# Antibody Fv variants against a Rieske domain-containing protein

The target, a Rieske domain-containing protein from Bacteria candidate phyla: MHDARASGGGDRGSPPGDGDALAVHDGPPPRLRLQGGDVSRRRVARLEDLPAGQPTLVETEGARVVLSRVNDDVFACSDECAHQGGPLSEGRLAGTRLTCPWHGWMYDLKSGTCLMPSRGGPVVTYPVTIEAGEVWIEVP

The starting Fv, numbered sequentially along each chain: VH: QVQLVQSGAEVKKPGASVKVSCKASGYTFTDTPMHWVRQAPGQGLEWMGYILPKDGDAKYNEKFKGKATMTSDTSASTAYMELSSLRSDDTAVYYCARGGEGNFDTFVYWGQGTTVTVSS VL: DIVMTQSPSTLSASVGDRVTITCKASQSVDNLLAWYQQKPGKAPKLLISDASTLQSGVPSRFSGSGSGTEFTLTISSLQPDDFATYFCQQSYSTPFTFGQGTKLEIK

Predicted structure:
Amino acid sequence: MHDARASGGGDRGSPPGDGDALAVHDGPPPRLRLQGGDVSRRRVARLEDLPAGQPTLVETEGARVVLSRVNDDVFACSDECAHQGGPLSEGRLAGTRLTCPWHGWMYDLKSGTCLMPSRGGPVVTYPVTIEAGEVWIEVP
Amino acid sequence: QVQLVQSGAEVKKPGASVKVSCKASGYTFTDTPMHWVRQAPGQGLEWMGYILPKDGDAKYNEKFKGKATMTSDTSASTAYMELSSLRSDDTAVYYCARGGEGNFDTFVYWGQGTTVTVSS
Amino acid sequence: DIVMTQSPSTLSASVGDRVTITCKASQSVDNLLAWYQQKPGKAPKLLISDASTLQSGVPSRFSGSGSGTEFTLTISSLQPDDFATYFCQQSYSTPFTFGQGTKLEIK
Repeated sequence: MHDARASGGGDRGSPPGDGDALAVHDGPPPRLRLQGGDVSRRRVARLEDLPAGQPTLVETEGARVVLSRVNDDVFACSDECAHQGGPLSEGRLAGTRLTCPWHGWMYDLKSGTCLMPSRGGPVVTYPVTIEAGEVWIEVP
Repeated sequence: QVQLVQSGAEVKKPGASVKVSCKASGYTFTDTPMHWVRQAPGQGLEWMGYILPKDGDAKYNEKFKGKATMTSDTSASTAYMELSSLRSDDTAVYYCARGGEGNFDTFVYWGQGTTVTVSS
Repeated sequence: DIVMTQSPSTLSASVGDRVTITCKASQSVDNLLAWYQQKPGKAPKLLISDASTLQSGVPSRFSGSGSGTEFTLTISSLQPDDFATYFCQQSYSTPFTFGQGTKLEIK
């Protein structure tokens, strides 16, 4: 059964819900019970439509999300660089590392950890599931 | 033991090109960027850019775009920097450099340097 | 580009002196500032990372401080081996940039 719920469209410019609120996602995906909103699954792309090795911007209700296809894996993160908000969708994807075009901050897409500079703050990431060629993400 | 061993000194005429090599050992070559730093005689240090050996992508300091080309050969654990259309002001020592464990941007390991002299 | 300005450009001192070298950044680099020592004919050697973290094998007479836009390297009691050129380097944004260097000479 591949039942997934998608929230309606609309880009609001900032993440909703800062219940605990403020969370930067440095690890496991947030729990469904988080304050300020539910976690929901949203279908955001077909795998066959994502160019391998290039970031792709998708907009879903409440978020600008970058999809990064590496072979048949897909990683999802916020479009907003943790440094000064630069557009990660315009960055350079190399393997599973994404580099912001503004100041060159490099992120490991598997964890969101900033690799260069090594003490940089992480980028927000979202869990990804691929079902029957469709790319689903979990967003708060 | 991490080691970076560079190719030997080069003397070139203006208009020629040169390719400097940096052989890495003691770590997984594809795990970290390789940086290049130059130092003109009696001058300070200038970061030229880095290459990501896993996929061959490079980021250049704008000052060196069109002058420098960074490549790598992962089967040989070797990074290369080629300088084209050499001029006398390309005379410098060129270093390869690598960050420490978990730090890609503060250079713990340096090659011994390659002196490139461009003279008529 | 973030401009790193060191002062002084040249410093004369005697063995045993306490020496400070200043590095100013044209904008905040948080604590993403390193210090290197370089002797003639040699590659730079990292002394301090993250403004104040002493690298393994570096003598404890070296220390670093500062954050944001102003940083200092201090040598508490100068030794003969310390006469060299010192560079700061920011790694906050690319292009990474170095200060112009401070040459520390024997008086």

Every structure and every effect on binding described here is a computational prediction, not a measurement.

## Heavy-chain D31E / light-chain S93R

This mutant comes out behind the starting design in the prediction and is set aside. Originally, the backbone of heavy-chain D31 in CDR-H1 hydrogen-bonds to target R97, and light-chain S93 in CDR-L3 rests against target H103. The mutant cannot be placed reliably on the target, so its contacts offer no explanation.

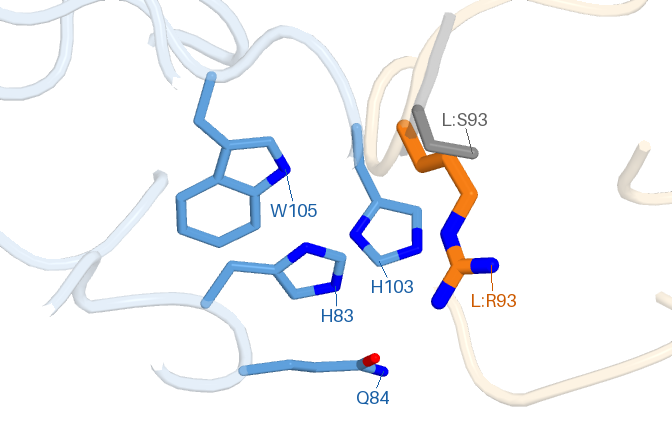
Light-chain S93R is shown with target H83, Q84, H103 and W105 (old side chain gray, new one orange, target residues blue). Throughout, dashed lines are the polar contacts of just the one model drawn; only those that persist from model to model count as bonds in the text.

## Heavy-chain P33F / light-chain L32Y

Together these swaps are predicted to boost binding, and the mutant becomes the running best. In CDR-H1, proline only grazes target R97, whereas phenylalanine lies against target M106 and M116. In CDR-L1, tyrosine keeps leucine's contacts with target P117 and R119 and adds hydrogen bonds to the backbone of R119 and G120.

Other contacts shift too. Heavy-chain L52 moves from target M106 to R97, heavy-chain D55 trades contact with target A94 for a salt bridge to R97, and the heavy-chain G102 backbone bonds to target S118. Aromatic rings suit methionines, and a hydroxyl suits exposed backbone, so either swap could be responsible.

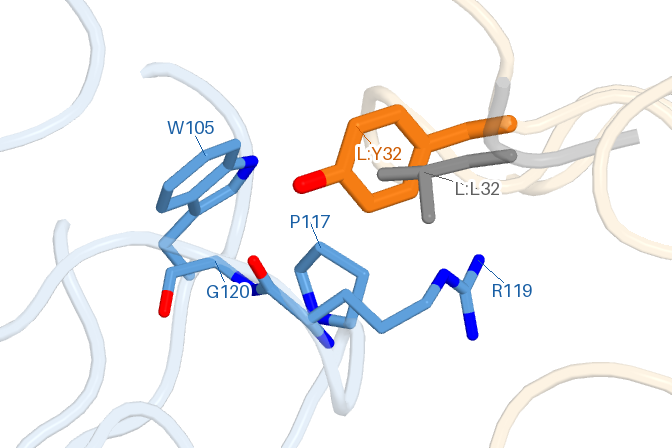
Light-chain L32Y appears with target W105, P117, R119 and G120.

## Light-chain Y92E

The Y92E mutant is predicted to bind more tightly and is carried forward. Glutamate at this CDR-L3 position keeps tyrosine's hydrogen bond to target H83 and its backbone bond to target W105, but gives up the ring's packing against both. A smaller, acidic group may be a better partner for the histidine, though no new contact accounts for the gain.

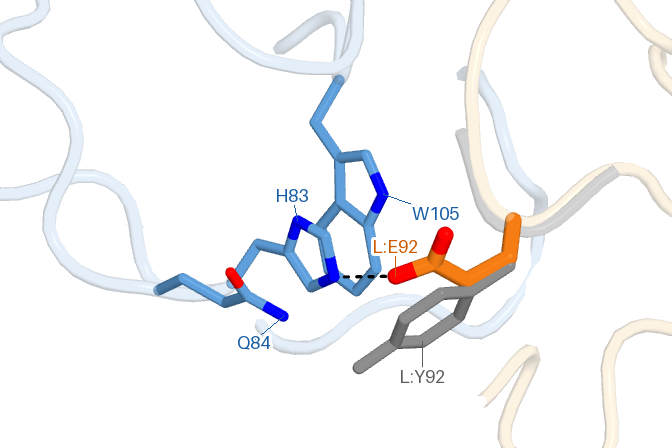
Light-chain Y92E is drawn with target H83, Q84 and W105.

## Heavy-chain D57L

D57L is predicted to diminish binding sharply, so the aspartate stays. From CDR-H2, it forms a salt bridge with target R92 and touches A94. Leucine contacts target A94 and M106 but cannot pair with the arginine. Heavy-chain Y50 also loses its hydrogen bond to target R92, and heavy-chain K54 ends up near the similarly charged target R97. The extra hydrophobic contact seems a poor exchange for the charge pair.

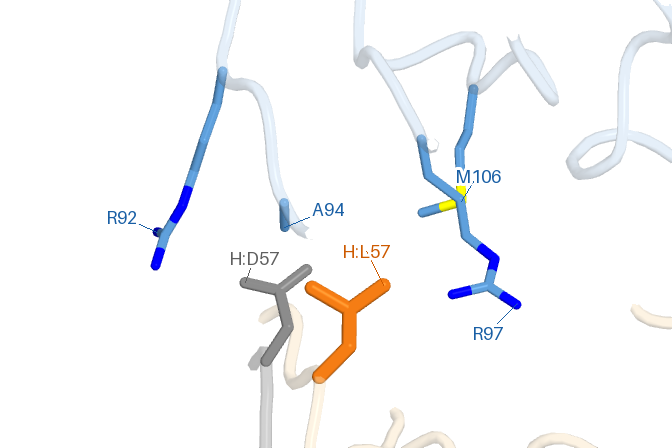
Heavy-chain D57L is shown with target R92, A94, R97 and M106.

## Heavy-chain F33M

With F33M, the Fv is predicted to bind more weakly, and the running best keeps phenylalanine. Both side chains reach target M106 and M116, but heavy-chain H35 now loses touch with M116, and heavy-chain Y50 loses its bond to target R92. Contacts gained in CDR-H2 and CDR-H3 do not compensate. A rigid ring probably organizes this patch better than a flexible chain.

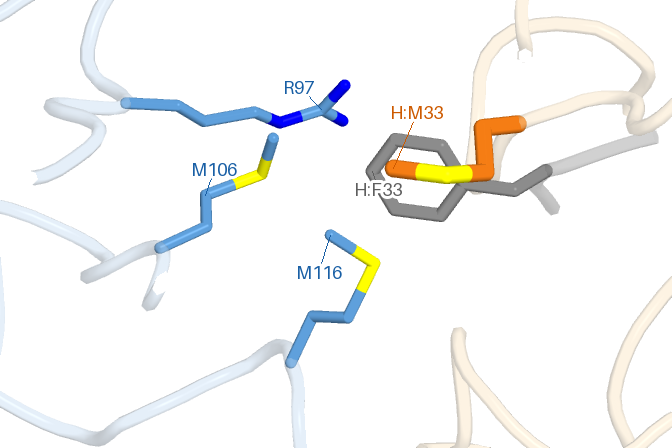
Heavy-chain F33M appears with target R97, M106 and M116.

## Heavy-chain A58P/K59W

This CDR-H2 pair comes out about level in the prediction and is not kept. Alanine hardly reaches target R92, while proline bonds to it through its backbone. Tryptophan removes lysine's positive charge from beside that arginine and leans on target R92 and T99. These apparent gains may be offset by the loss of the hydrogen bond from heavy-chain Y50 to target R92.

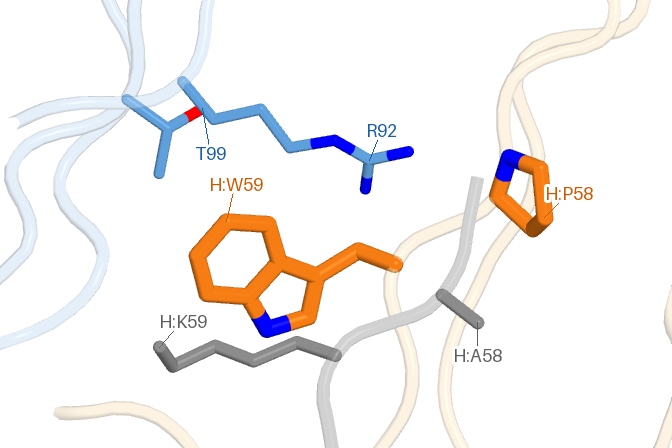
Heavy-chain A58P/K59W is drawn with target R92 and T99.

## Heavy-chain L52N/D105M

L52N/D105M falls far behind the running best in the prediction and is dropped. Leucine in CDR-H2 lies along target R97, whereas asparagine finds no stable partner. Aspartate in CDR-H3 touches target P117 and hydrogen-bonds to both the backbone and side chain of S118. Methionine instead meets target W102 and H103, with the Fv docked differently. Losing the polar hold on target S118 could explain the shift, but the two swaps cannot be separated.

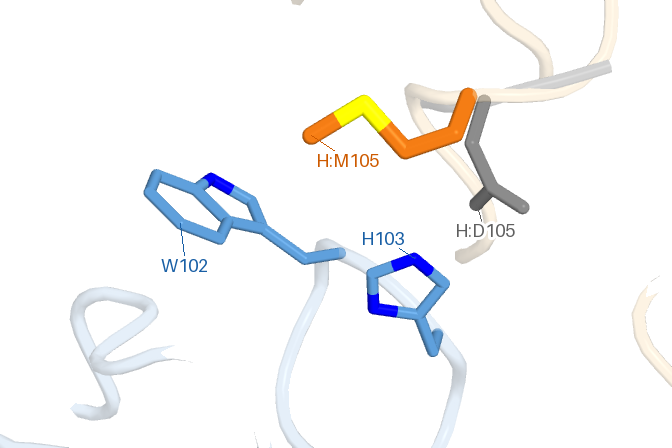
Heavy-chain D105M is shown with target W102 and H103, with the old binder superposed on the new pose.

## Light-chain D50Y

The D50Y mutant is predicted to bind much more weakly, and the running best stands. The CDR-L2 aspartate sits against target R119 and forms a salt bridge with it. With tyrosine, no dependable binding geometry emerges. Lost charge is a likely cause, although added bulk may also matter.

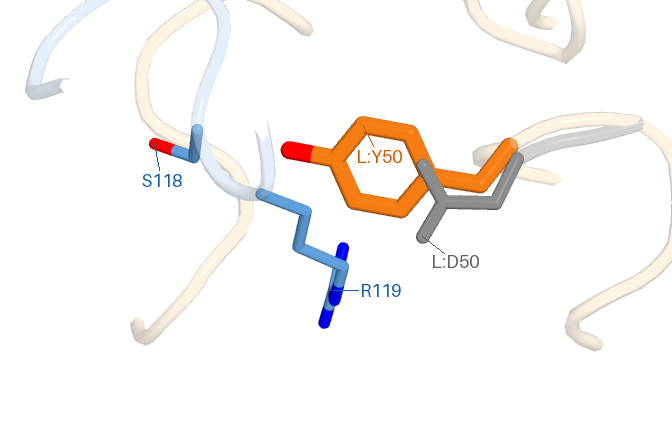
Light-chain D50Y appears with target S118 and R119, with the mutant superposed on the earlier design's pose.

## Heavy-chain H35Y/D55T

These two swaps are predicted to diminish binding greatly, and neither is retained. Heavy-chain H35 in CDR-H1 contacts target M116, and heavy-chain D55 in CDR-H2 pairs with target R97. The mutant's placement is too uncertain to read. Threonine cannot make the salt bridge, and tyrosine might crowd the methionine patch, but their shares of the loss are unknown.

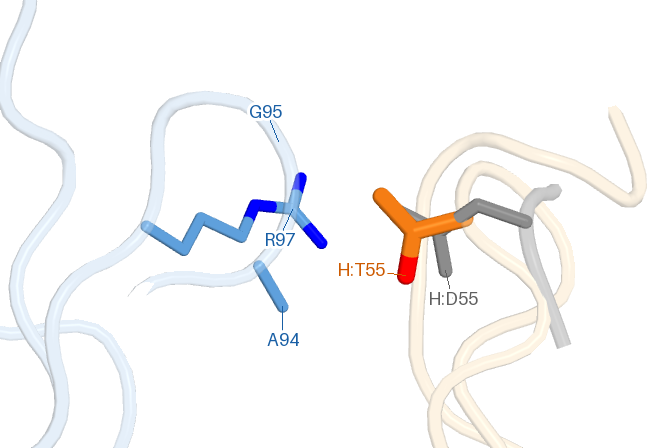
Heavy-chain D55T is drawn with target A94, G95 and R97.

## Heavy-chain L52F/A58T

L52F/A58T comes out ahead in the prediction and takes over as the running best. In CDR-H2, phenylalanine lies against target R97 as leucine does, and threonine, like alanine, only brushes target R92. An aromatic face can interact favorably with arginine, but the partners are unchanged and do not reveal which swap helps.

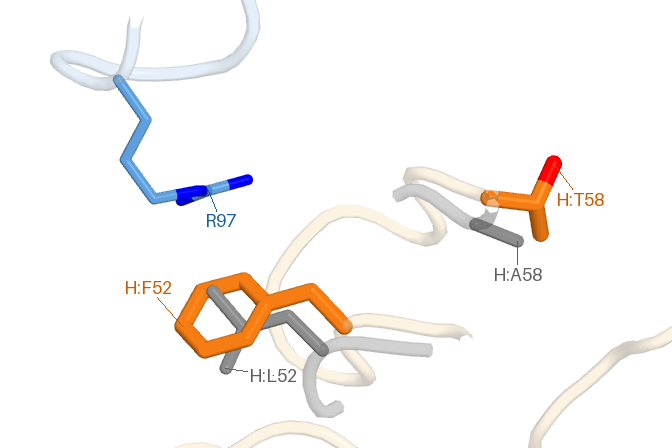
Heavy-chain L52F/A58T is shown with target R97.

## Light-chain Y32R

Y32R leaves predicted binding essentially unchanged, so tyrosine remains. Arginine preserves the contacts with target W105 and P117 and the hydrogen bond to the R119 backbone, losing only the packing against R119. This suggests that reach and a hydrogen-bond donor matter more here than the ring itself.

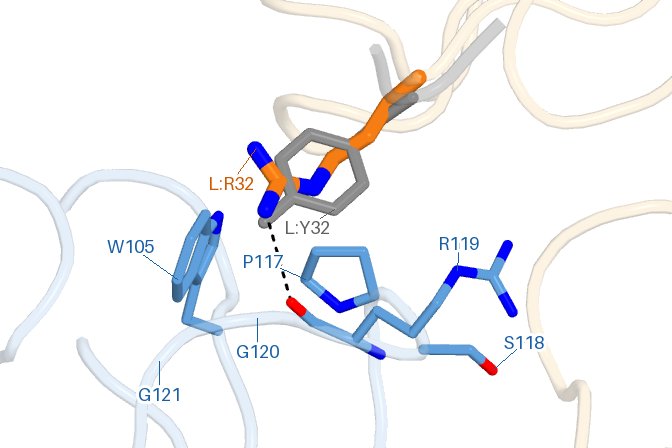
Light-chain Y32R appears with target W105 and the stretch from P117 to G121.

## Heavy-chain D55G

The prediction puts D55G far behind, and it is discarded. Glycine makes no lasting contact in place of the salt bridge to target R97, and heavy-chain Y50 again loses its bond to target R92. This single swap shows the aspartate's importance more directly than H35Y/D55T does. Its charge is probably the key, though glycine may also loosen the loop.

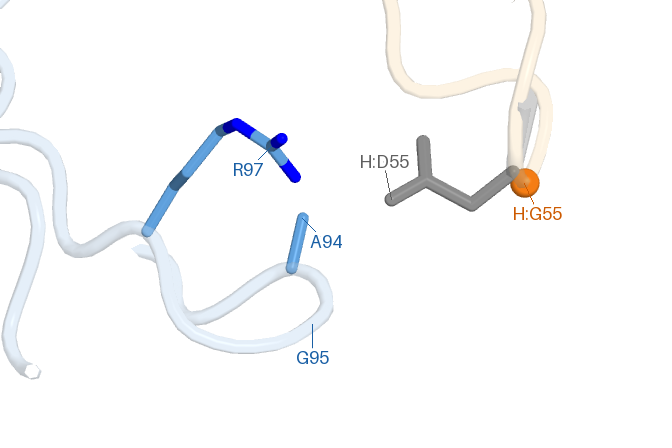
Heavy-chain D55G is drawn with target A94, G95 and R97.

## Heavy-chain N103D / light-chain T94I

This mutant is predicted to bind more weakly and is not carried forward. In CDR-H3, asparagine nestles against target S118, which aspartate only skims. In CDR-L3, isoleucine keeps the backbone-to-backbone bond with target H103 and touches G104, but lacks the hydroxyl that threonine offers to the H103 backbone. Hydrogen bonds from heavy-chain Y50 to target R92 and from light-chain Y32 to target R119 also disappear. The thinner polar network plausibly explains the result, without singling out either swap.

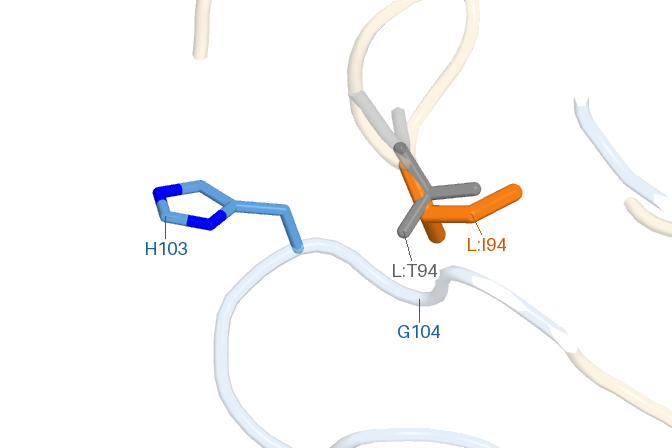
Light-chain T94I is shown with target H103 and G104.

## Heavy-chain F33W/D57G

F33W/D57G is predicted to diminish binding, leaving the running best in place. Tryptophan covers target M106 and M116, as phenylalanine does, and extends to R97 and L115. Glycine gives up the salt bridge to target R92 and the contact with A94, while heavy-chain Y50 and G102 lose their bonds to target R92 and S118, respectively. Given the D57L result, the missing aspartate is the natural suspect, and tryptophan's own effect remains unresolved.

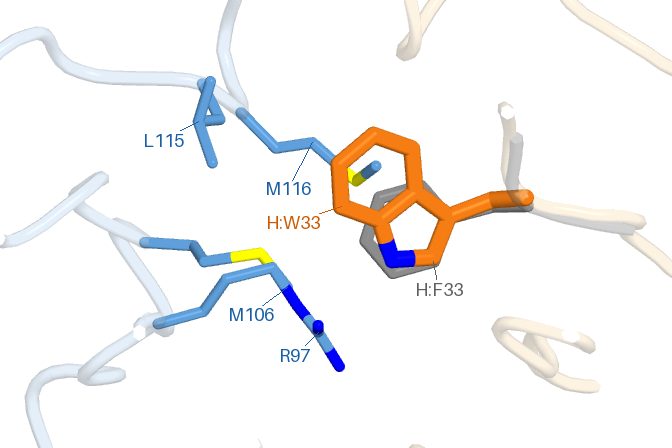
Heavy-chain F33W appears with target R97, M106, L115 and M116.

## The overall best: heavy-chain P33F/L52F/A58T with light-chain L32Y/Y92E

This design comes out far ahead of the start in the prediction, and its interface is modelled with confidence.

Its sequence: VH: QVQLVQSGAEVKKPGASVKVSCKASGYTFTDTFMHWVRQAPGQGLEWMGYIFPKDGDTKYNEKFKGKATMTSDTSASTAYMELSSLRSDDTAVYYCARGGEGNFDTFVYWGQGTTVTVSS VL: DIVMTQSPSTLSASVGDRVTITCKASQSVDNYLAWYQQKPGKAPKLLISDASTLQSGVPSRFSGSGSGTEFTLTISSLQPDDFATYFCQQSESTPFTFGQGTKLEIK

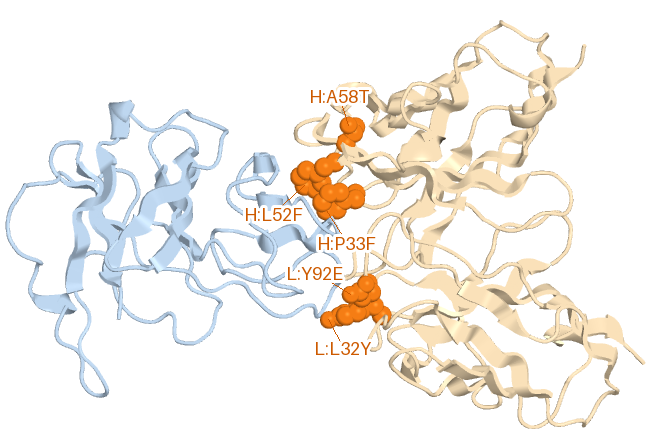
The whole final complex is shown with the target pale blue, the binder pale orange and the side chains that differ from the start as orange spheres.

## What this target wants from a binder

The predictions favor acidic side chains facing the target's arginines: heavy-chain D55 for R97, heavy-chain D57 for R92 and light-chain D50 for R119. Over target M106 and M116, they prefer phenylalanine to methionine at heavy-chain position 33, in a patch shared with heavy-chain H35 and Y50 and light-chain F96. Heavy-chain F52 against target R97 is also favored, though only tested together with A58T.

Along the target's P117–G120 loop, the preferred designs supply hydrogen bonds from CDR-H3, including heavy-chain D105, and from a long donor such as tyrosine or arginine at light-chain position 32. In CDR-L3, they have light-chain E92 facing target H83 and the hydroxyl of light-chain T94 facing the target H103 backbone.

The predictions argue most strongly against removing the arginine-facing aspartates, even in exchange for more hydrophobic contact. Less certainly, since the evidence comes from paired swaps, they also disfavor nonpolar replacements for heavy-chain D105 and light-chain T94.